Engineer: The target is the dinitrogenase iron-molybdenum cofactor biosynthesis protein from a Syntrophomonadaceae bacterium.

Target sequence: MSKIAVCAAGESLNSTVDGRFGRCAYLILWDEDNKSFKSIPNEAAQRAHGSGTSTAQLLVSEGVKSLLVGRIGPKAFEVMNKGGIKVYQAEEGQSVQMVLDACLQGDLEEILKPNN

Starting nanobody, numbered sequentially along the chain: EVQLQASGGGLVQAGGSLRLSCAASRSFLDFYLTGWYRQAPGKQRELVASIALFGSTKYPDSVKGRFAISRDNAENTVYLQMNSLKPEDTAVYYCNTKSFDGKQFWGQGTQVTVSS

Predicted complex (target, then binder):
Amino acid sequence: MSKIAVCAAGESLNSTVDGRFGRCAYLILWDEDNKSFKSIPNEAAQRAHGSGTSTAQLLVSEGVKSLLVGRIGPKAFEVMNKGGIKVYQAEEGQSVQMVLDACLQGDLEEILKPNN
Amino acid sequence: EVQLQASGGGLVQAGGSLRLSCAASRSFLDFYLTGWYRQAPGKQRELVASIALFGSTKYPDSVKGRFAISRDNAENTVYLQMNSLKPEDTAVYYCNTKSFDGKQFWGQGTQVTVSS
Repeated sequence: MSKIAVCAAGESLNSTVDGRFGRCAYLILWDEDNKSFKSIPNEAAQRAHGSGTSTAQLLVSEGVKSLLVGRIGPKAFEVMNKGGIKVYQAEEGQSVQMVLDACLQGDLEEILKPNN
Repeated sequence: EVQLQASGGGLVQAGGSLRLSCAASRSFLDFYLTGWYRQAPGKQRELVASIALFGSTKYPDSVKGRFAISRDNAENTVYLQMNSLKPEDTAVYYCNTKSFDGKQFWGQGTQVTVSS
């Protein structure tokens, strides 16, 4: 059970990484076991409050092990940490394909503190 | 467990082109990274091109712009197009693929000889 999530501006692998966790338009999840991906609209992004923590709880419930993100706030990072989700730095503007490939190759740096 | 068969090597004059093929006994989509390496006598084996699961490619500066890796998922084959060949490209070329559990699989080498 190994899923990788990416905050994206669109629903396809050609989409770009969206910068702020909790406010990205889509979450793209790669499922290693099934060799498939799905795109989930991030409905929490429309919330006035708690969008980052709501998005984080969704990822925990989906069984995500790794999150690729540009920036992540303290509350969301705490949920990731408690949920056992490692967070990796992805450059904004890169395609989802590129950051997923970089992650699988071990080329992304782990984020150990909130960075928003 | 995958068997890799590299072919397409040969003798070519400087400035010429060759295309190497690496046929696999199963889908390259079961692997996160596939690449071509080369080793000249007395030198360390070096990466010359890689293609990752989602299609990202990498090249060292020594071949960038001259070599192109591609993958045909329907034929379970990875190609290396080598253009503008130079005598220093003379080497045995190997294909390699890496599974998600970290194991590597190597093909037999194919000799490329570039005459001046």

Analyst: All structures and outcomes here are computed predictions, not laboratory measurements.

Engineer: What does Ala52→Gln + Phe54→Leu + Lys58→Ile do in the binder's CDR2?

Analyst: The modelled interface deteriorates sharply, so the starting nanobody remains the current lead. There, Ala52 rests against target Asp101, Lys58 forms a salt bridge with target Asp107, and Phe54 fits against a largely hydrophobic target patch including Leu13, Trp30, Leu100 and Leu104. The variant has no reliable pose, and the loss cannot be assigned to any one substitution.

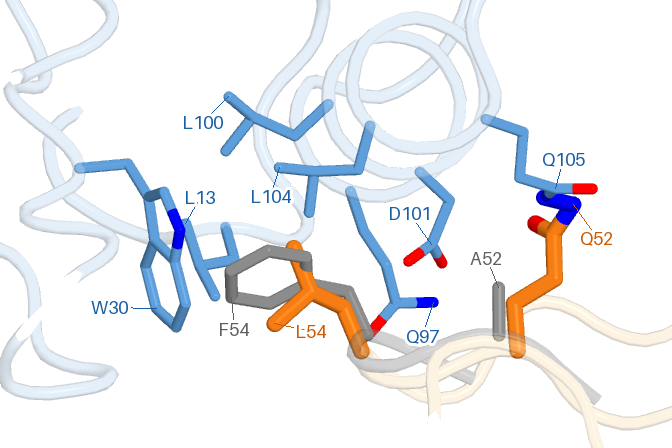
Phe54→Leu and Ala52→Gln, with old side chains gray, new ones orange, and target residues including Trp30, Asp101 and Leu104 blue. Only one of the repeated predictions is pictured each time, with dashes for its possible hydrogen bonds; a bond that most other predictions lack is treated as absent in the text.

Engineer: What about Leu53→Phe + Phe54→Leu + Ser56→Arg, in the same loop?

Analyst: The modelled interface deteriorates. In the current lead, Leu53 touches target Trp30 and Leu104, while Ser56 hydrogen-bonds to target Asp101. Moving the aromatic ring along the loop and adding a long arginine may spoil that fit, but the new contacts are uncertain.

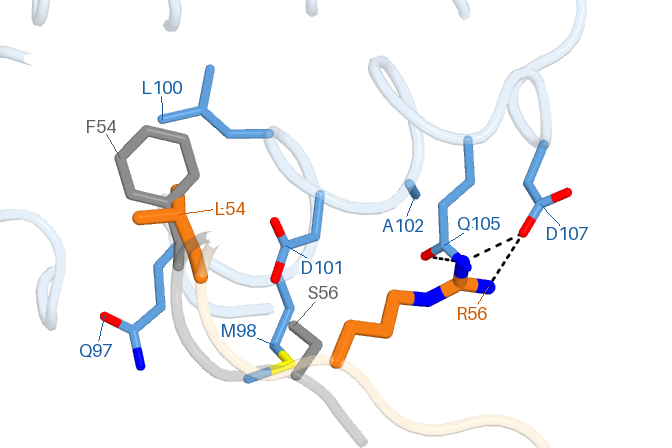
Phe54→Leu and Ser56→Arg beside target Gln97, Leu100 and Asp101.

Engineer: And Ala52→Ser alone?

Analyst: It makes the modelled interface deteriorate greatly. Alanine's methyl group lies against target Asp101, whereas the serine variant cannot be placed with confidence. Binder residues 53 through 56 make backbone hydrogen bonds to that aspartate, so even an added hydroxyl might crowd the arrangement.

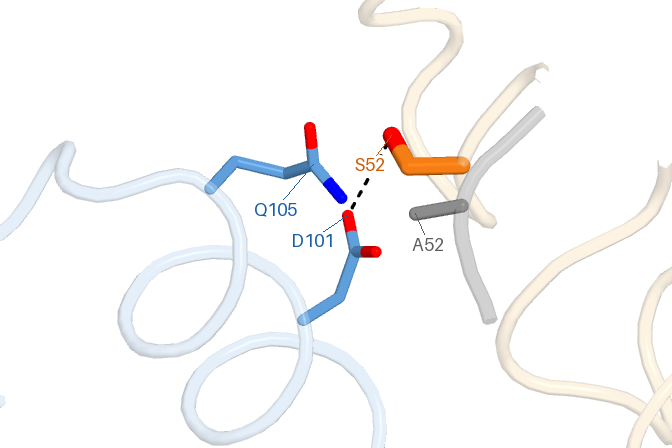
Ala52→Ser with target Asp101 and Gln105.

Engineer: How does Ala52→Lys + Leu53→Val + Lys58→Thr fare?

Analyst: The modelled interface deteriorates severely, leaving no dependable pose. Lysine could complement target Asp101 in charge, but probably needs more room than position 52 offers. Valine also shortens a hydrophobic side chain, and threonine cannot make the salt bridge to target Asp107.

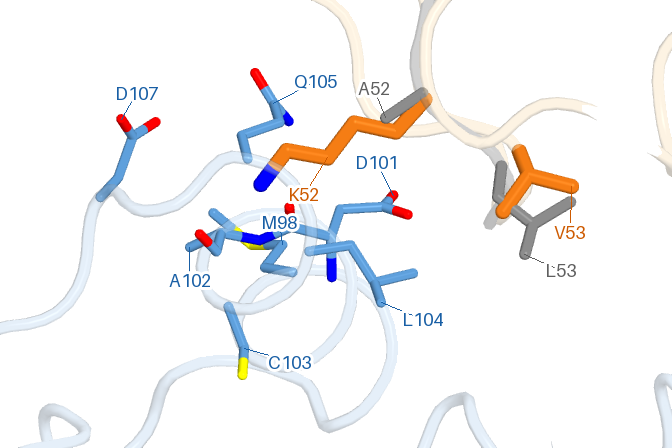
Leu53→Val and Ala52→Lys, overlaid on the earlier pose, near target Asp101, Leu104 and Gln105.

Engineer: Suppose the design has Tyr32→Arg in CDR1, as part of Tyr32→Arg + Gly55→Ser + Ser56→Lys?

Analyst: Then the modelled interface deteriorates. Tyr32 lies against target Leu104 and Gln105; arginine keeps the Leu104 contact and hydrogen-bonds to its backbone. Ser55 retains the backbone bond to target Asp101. Lys56 does too, and reaches target Ala102 and Gln105, but lacks serine's side-chain bond to Asp101. Elsewhere, binder Ser50 and Ala52 gain contacts with target Gln105, while binder Phe54 and Phe100 lose target Leu104. The gains apparently fail to offset the losses.

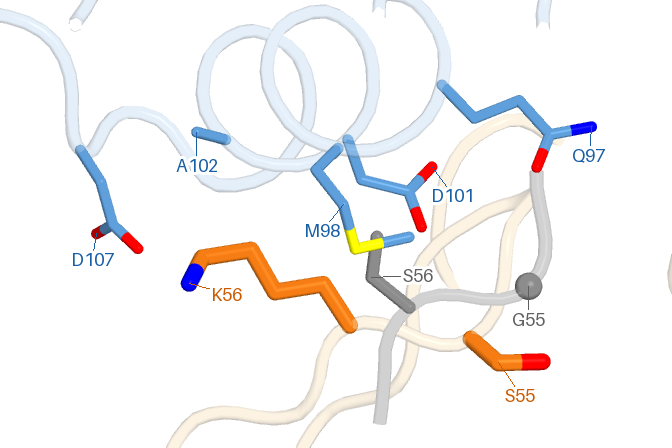
Ser56→Lys and Gly55→Ser with target Gln97, Asp101 and Ala102.

Engineer: What happens with Phe54→Thr + Ser56→Tyr + Phe100→Ser?

Analyst: There is a large deterioration in the modelled interface. In the current lead, Phe100 of CDR3 contacts target Glu32, Lys35 and Leu104. Replacing both phenylalanines with small polar residues plausibly removes important packing, though no trustworthy pose shows this or where Tyr56 goes.

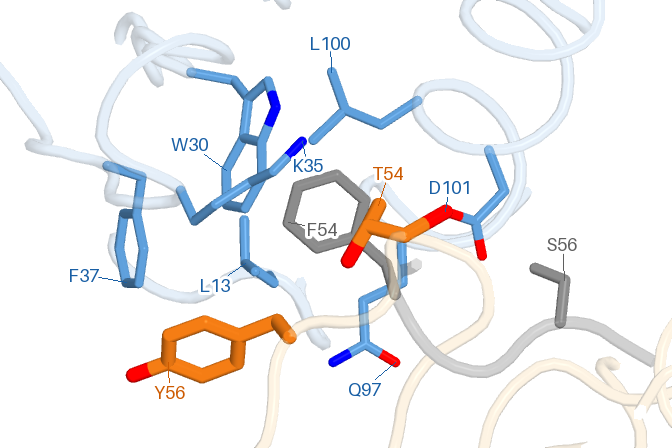
Phe54→Thr and Ser56→Tyr among target Trp30, Phe37, Gln97 and Asp101.

Engineer: And Tyr32→His + Leu53→Tyr + Phe54→Pro?

Analyst: The modelled interface deteriorates steeply. The original residues all touch target Leu104, and their replacements have no clear placement. Proline lacks both the aromatic ring and the backbone NH that can bond to target Asp101, making it a suspect, although this design does not isolate it.

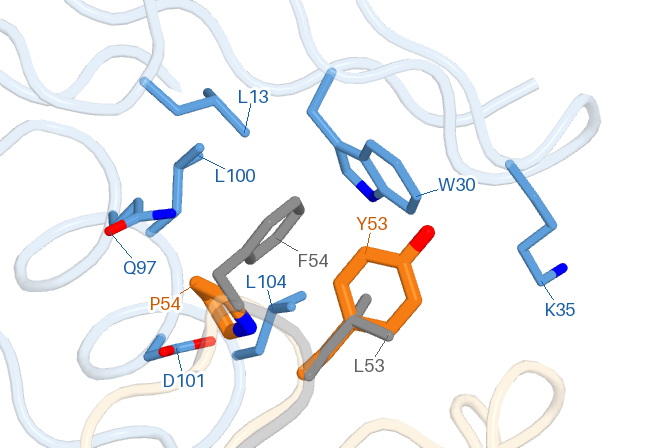
Phe54→Pro and Leu53→Tyr, superimposed on the earlier pose, with target Trp30, Asp101 and Leu104.

Engineer: What comes of Ala52→Thr + Leu53→Phe + Phe54→Leu?

Analyst: The modelled interface deteriorates heavily, with no credible pose. The same substitutions at 53 and 54 cost less when accompanied by Ser56→Arg. That suggests branched threonine fits poorly beside target Asp101, although the two designs also differ at position 56.

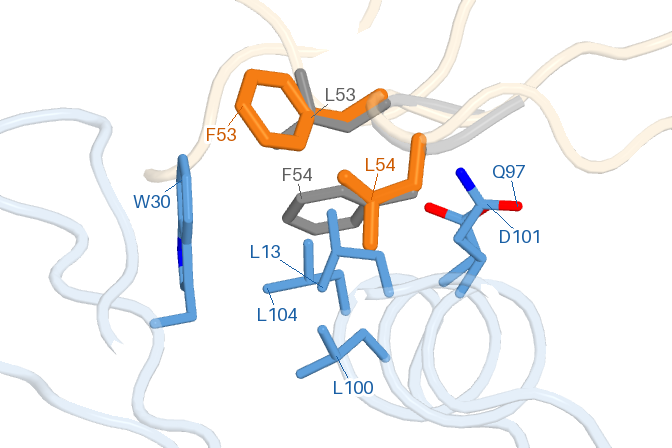
Phe54→Leu and Leu53→Phe, laid over the earlier pose, with target Leu13, Trp30 and Leu104.

Engineer: How about Tyr32→Trp by itself?

Analyst: The modelled interface deteriorates drastically. Tyrosine's packing against target Leu104 and Gln105 gives way to an uncertain pose. The larger indole may not fit against this part of the target helix.

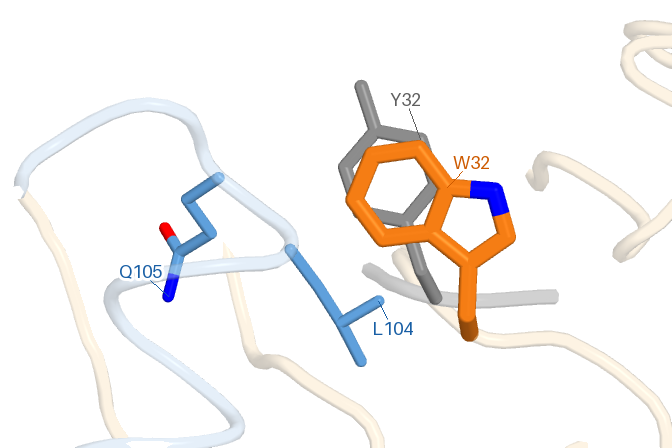
Tyr32→Trp beside target Leu104 and Gln105.

Engineer: What does Ser56→Asp do?

Analyst: The modelled interface deteriorates. Asp56 keeps the backbone bond and packing with target Asp101, but loses the hydrogen bond from serine's hydroxyl. It also puts a negative charge beside another, which probably adds to the cost.

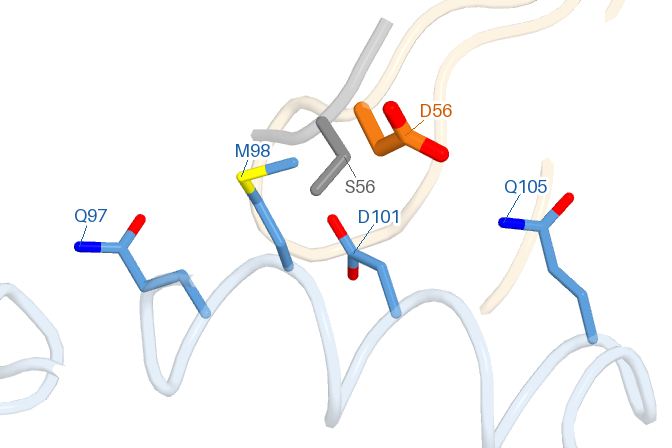
Ser56→Asp with target Gln97, Met98, Asp101 and Gln105.

Engineer: And Phe54→Val?

Analyst: On its own, it makes the modelled interface deteriorate sharply. Valine is hydrophobic but short and branched, and probably cannot span the target patch from Leu13 and Trp30 to Leu104 as phenylalanine does. Its own contacts cannot be reliably assigned.

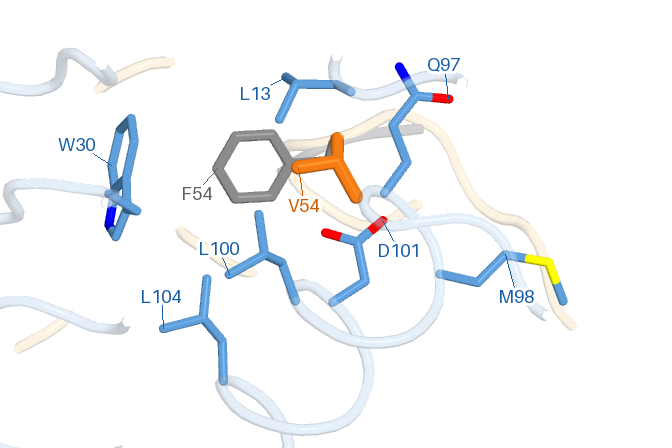
Phe54→Val, overlaid on the earlier pose, among target Leu13, Trp30, Leu100 and Leu104.

Engineer: What about Leu29→Gly in CDR1?

Analyst: The modelled interface is essentially unchanged, and the substitution is not kept. Leucine and glycine each only graze target Lys35, so this side chain seems to contribute little there.

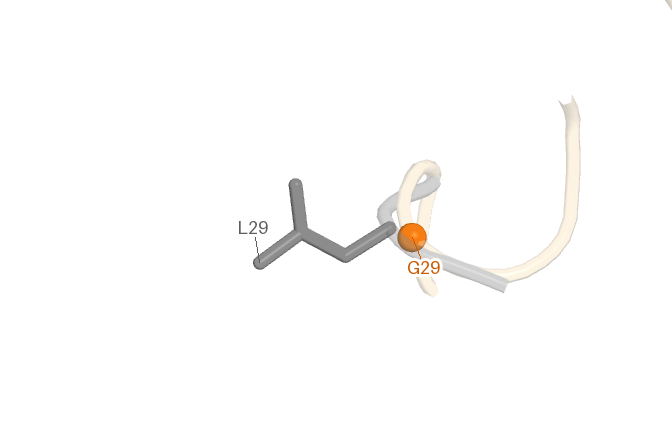
Leu29→Gly, with no target residue near enough to draw.

Engineer: How does Tyr32→Lys compare with the current lead?

Analyst: The modelled interface holds about steady, and the current lead stays. Lysine gives up tyrosine's packing on target Leu104 and Gln105 and merely brushes Leu104. That packing therefore looks dispensable, and tryptophan's problem is more likely bulk or shape.

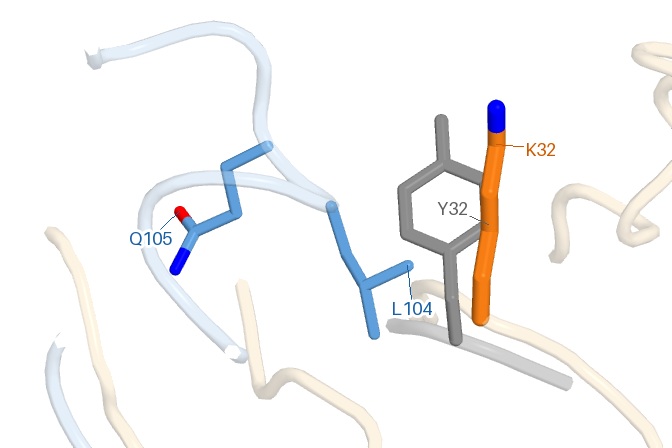
Tyr32→Lys beside target Leu104 and Gln105.

Engineer: What follows from Leu53→Ile + Phe54→Gly + Phe100→Trp?

Analyst: A major deterioration of the modelled interface. Glycine removes the ring that covers the target's hydrophobic patch, while the other substitutions reshape side chains touching target Leu104. Losing Phe54 could be enough, but with no settled pose or separate variants, Ile53 and Trp100 cannot be judged.

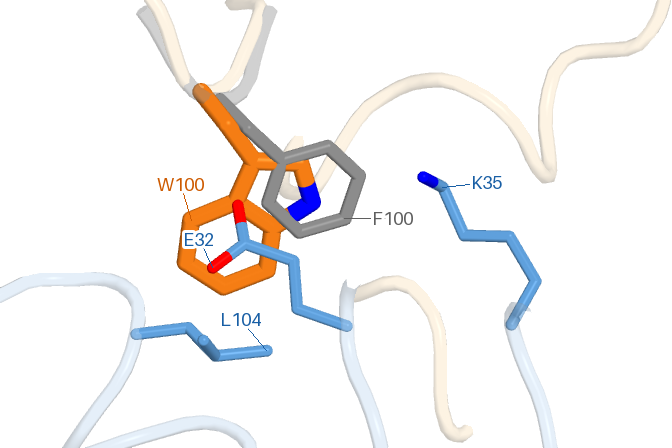
Phe100→Trp, superimposed on the earlier pose, with target Glu32, Lys35 and Leu104.

Engineer: And Ala52→His?

Analyst: The modelled interface deteriorates greatly. An imidazole replaces the methyl group next to target Asp101, and no convincing pose emerges. As with serine, crowding is a reasonable inference.

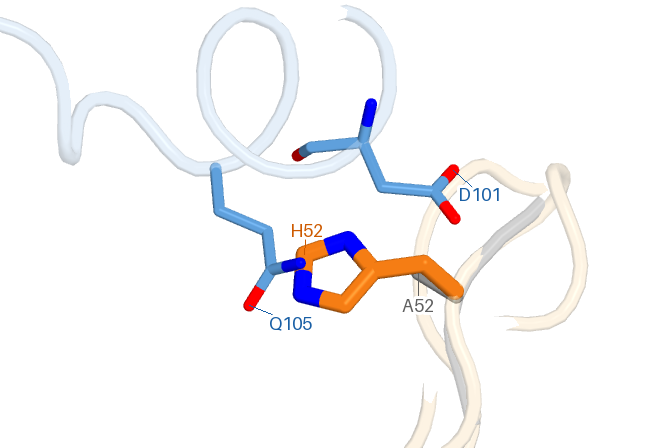
Ala52→His, laid over the earlier pose, with target Asp101 and Gln105.

Engineer: What is the effect of Phe54→Met?

Analyst: The modelled interface deteriorates, though less than with valine. Methionine still contacts target Trp30, Gln97, Leu100 and Asp101, and adds a backbone bond to Gln97, but loses target Leu13 and Leu104. Packing also disappears between binder Tyr32, Leu33 and Ser56 and target Leu104, Gln105 and Asp101, respectively. A flexible hydrophobic chain seems only a partial replacement for the ring.

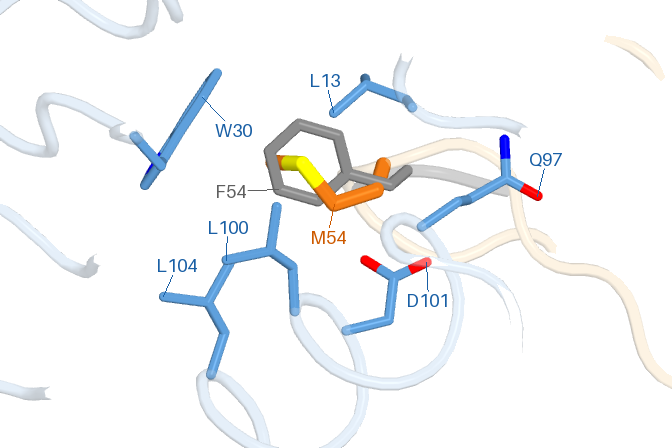
Phe54→Met among target Leu13, Trp30, Gln97 and Leu104.

Engineer: How about Gly55→Lys + Ser56→Thr + Gln104→Glu?

Analyst: The modelled interface improves, and this design becomes the current lead. Lys55 preserves glycine's backbone bond to target Asp101, and Thr56 preserves serine's backbone bond, side-chain bond and packing there. The binder's own residue 104, in CDR3, has no consistent target contact before or after. These unchanged contacts do not explain the gain. Threonine might steady the loop, or lysine might suit the nearby negative charge, but no substitution can be credited individually.

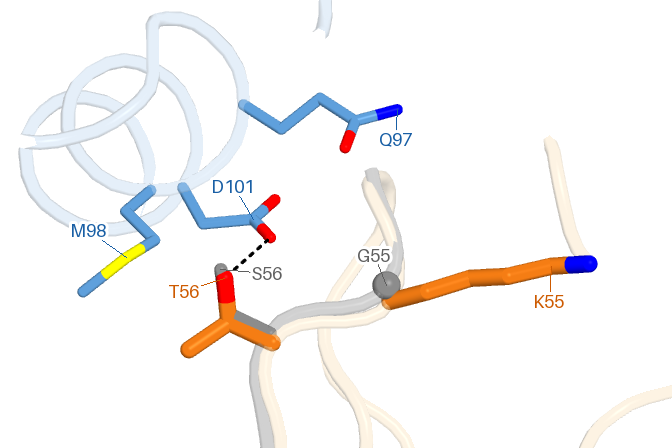
Ser56→Thr and Gly55→Lys with target Gln97, Met98 and Asp101.

Engineer: What does Ala52→Gly do on that background?

Analyst: The modelled interface improves, and glycine is kept. Where alanine presses against target Asp101, glycine only skims Asp101 and Gln105. Removing the methyl group may let the loop settle around the aspartate, consistent with the deterioration in every design that enlarges position 52.

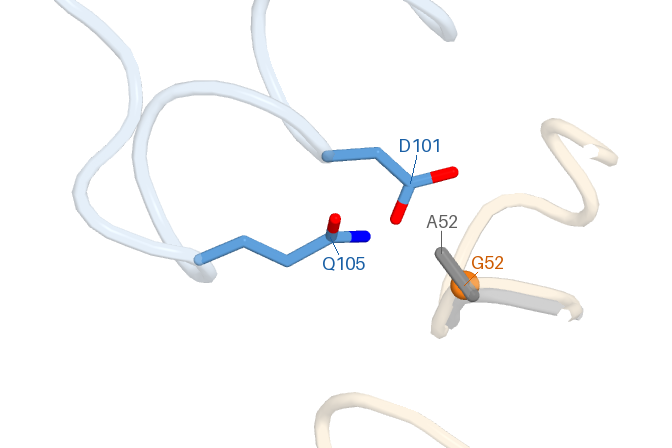
Ala52→Gly with target Asp101 and Gln105.

Engineer: Which design is best overall?

Analyst: The one carrying Ala52→Gly + Gly55→Lys + Ser56→Thr + Gln104→Glu. Its modelled interface improves greatly over the start and is predicted with confidence.

Final sequence: EVQLQASGGGLVQAGGSLRLSCAASRSFLDFYLTGWYRQAPGKQRELVASIGLFKTTKYPDSVKGRFAISRDNAENTVYLQMNSLKPEDTAVYYCNTKSFDGKEFWGQGTQVTVSS

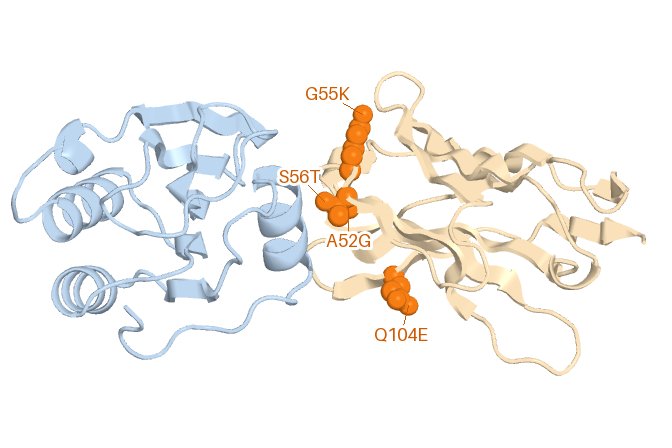
The final complex, with the target pale blue, the binder pale orange, and side chains that differ from the start as orange spheres.

Engineer: So what does this target want from a binder?

Analyst: The predictions favor a CDR2 loop whose backbone, from 53 through 56, hydrogen-bonds to target Asp101. They prefer glycine at 52 and a small hydroxyl-bearing side chain at 56, while lysine is accommodated at 55. Phenylalanine at 54 suits the target's Leu13, Trp30, Leu100 and Leu104 patch better than any replacement tried.

Around that core, binder Tyr32, Leu53 and Phe100 lie against target Leu104, and binder Leu33 meets target Gln105. Binder Asp30 and Lys58 form salt bridges with target Lys35 and Asp107, respectively. Tyr32 can give way to lysine, but none of the others is changed alone, so their individual worth is uncertain.

The predictions disfavor anything larger than alanine at binder position 52, loss of the ring at 54, tryptophan at 32, and aspartate in place of the hydroxyl-bearing residue at 56.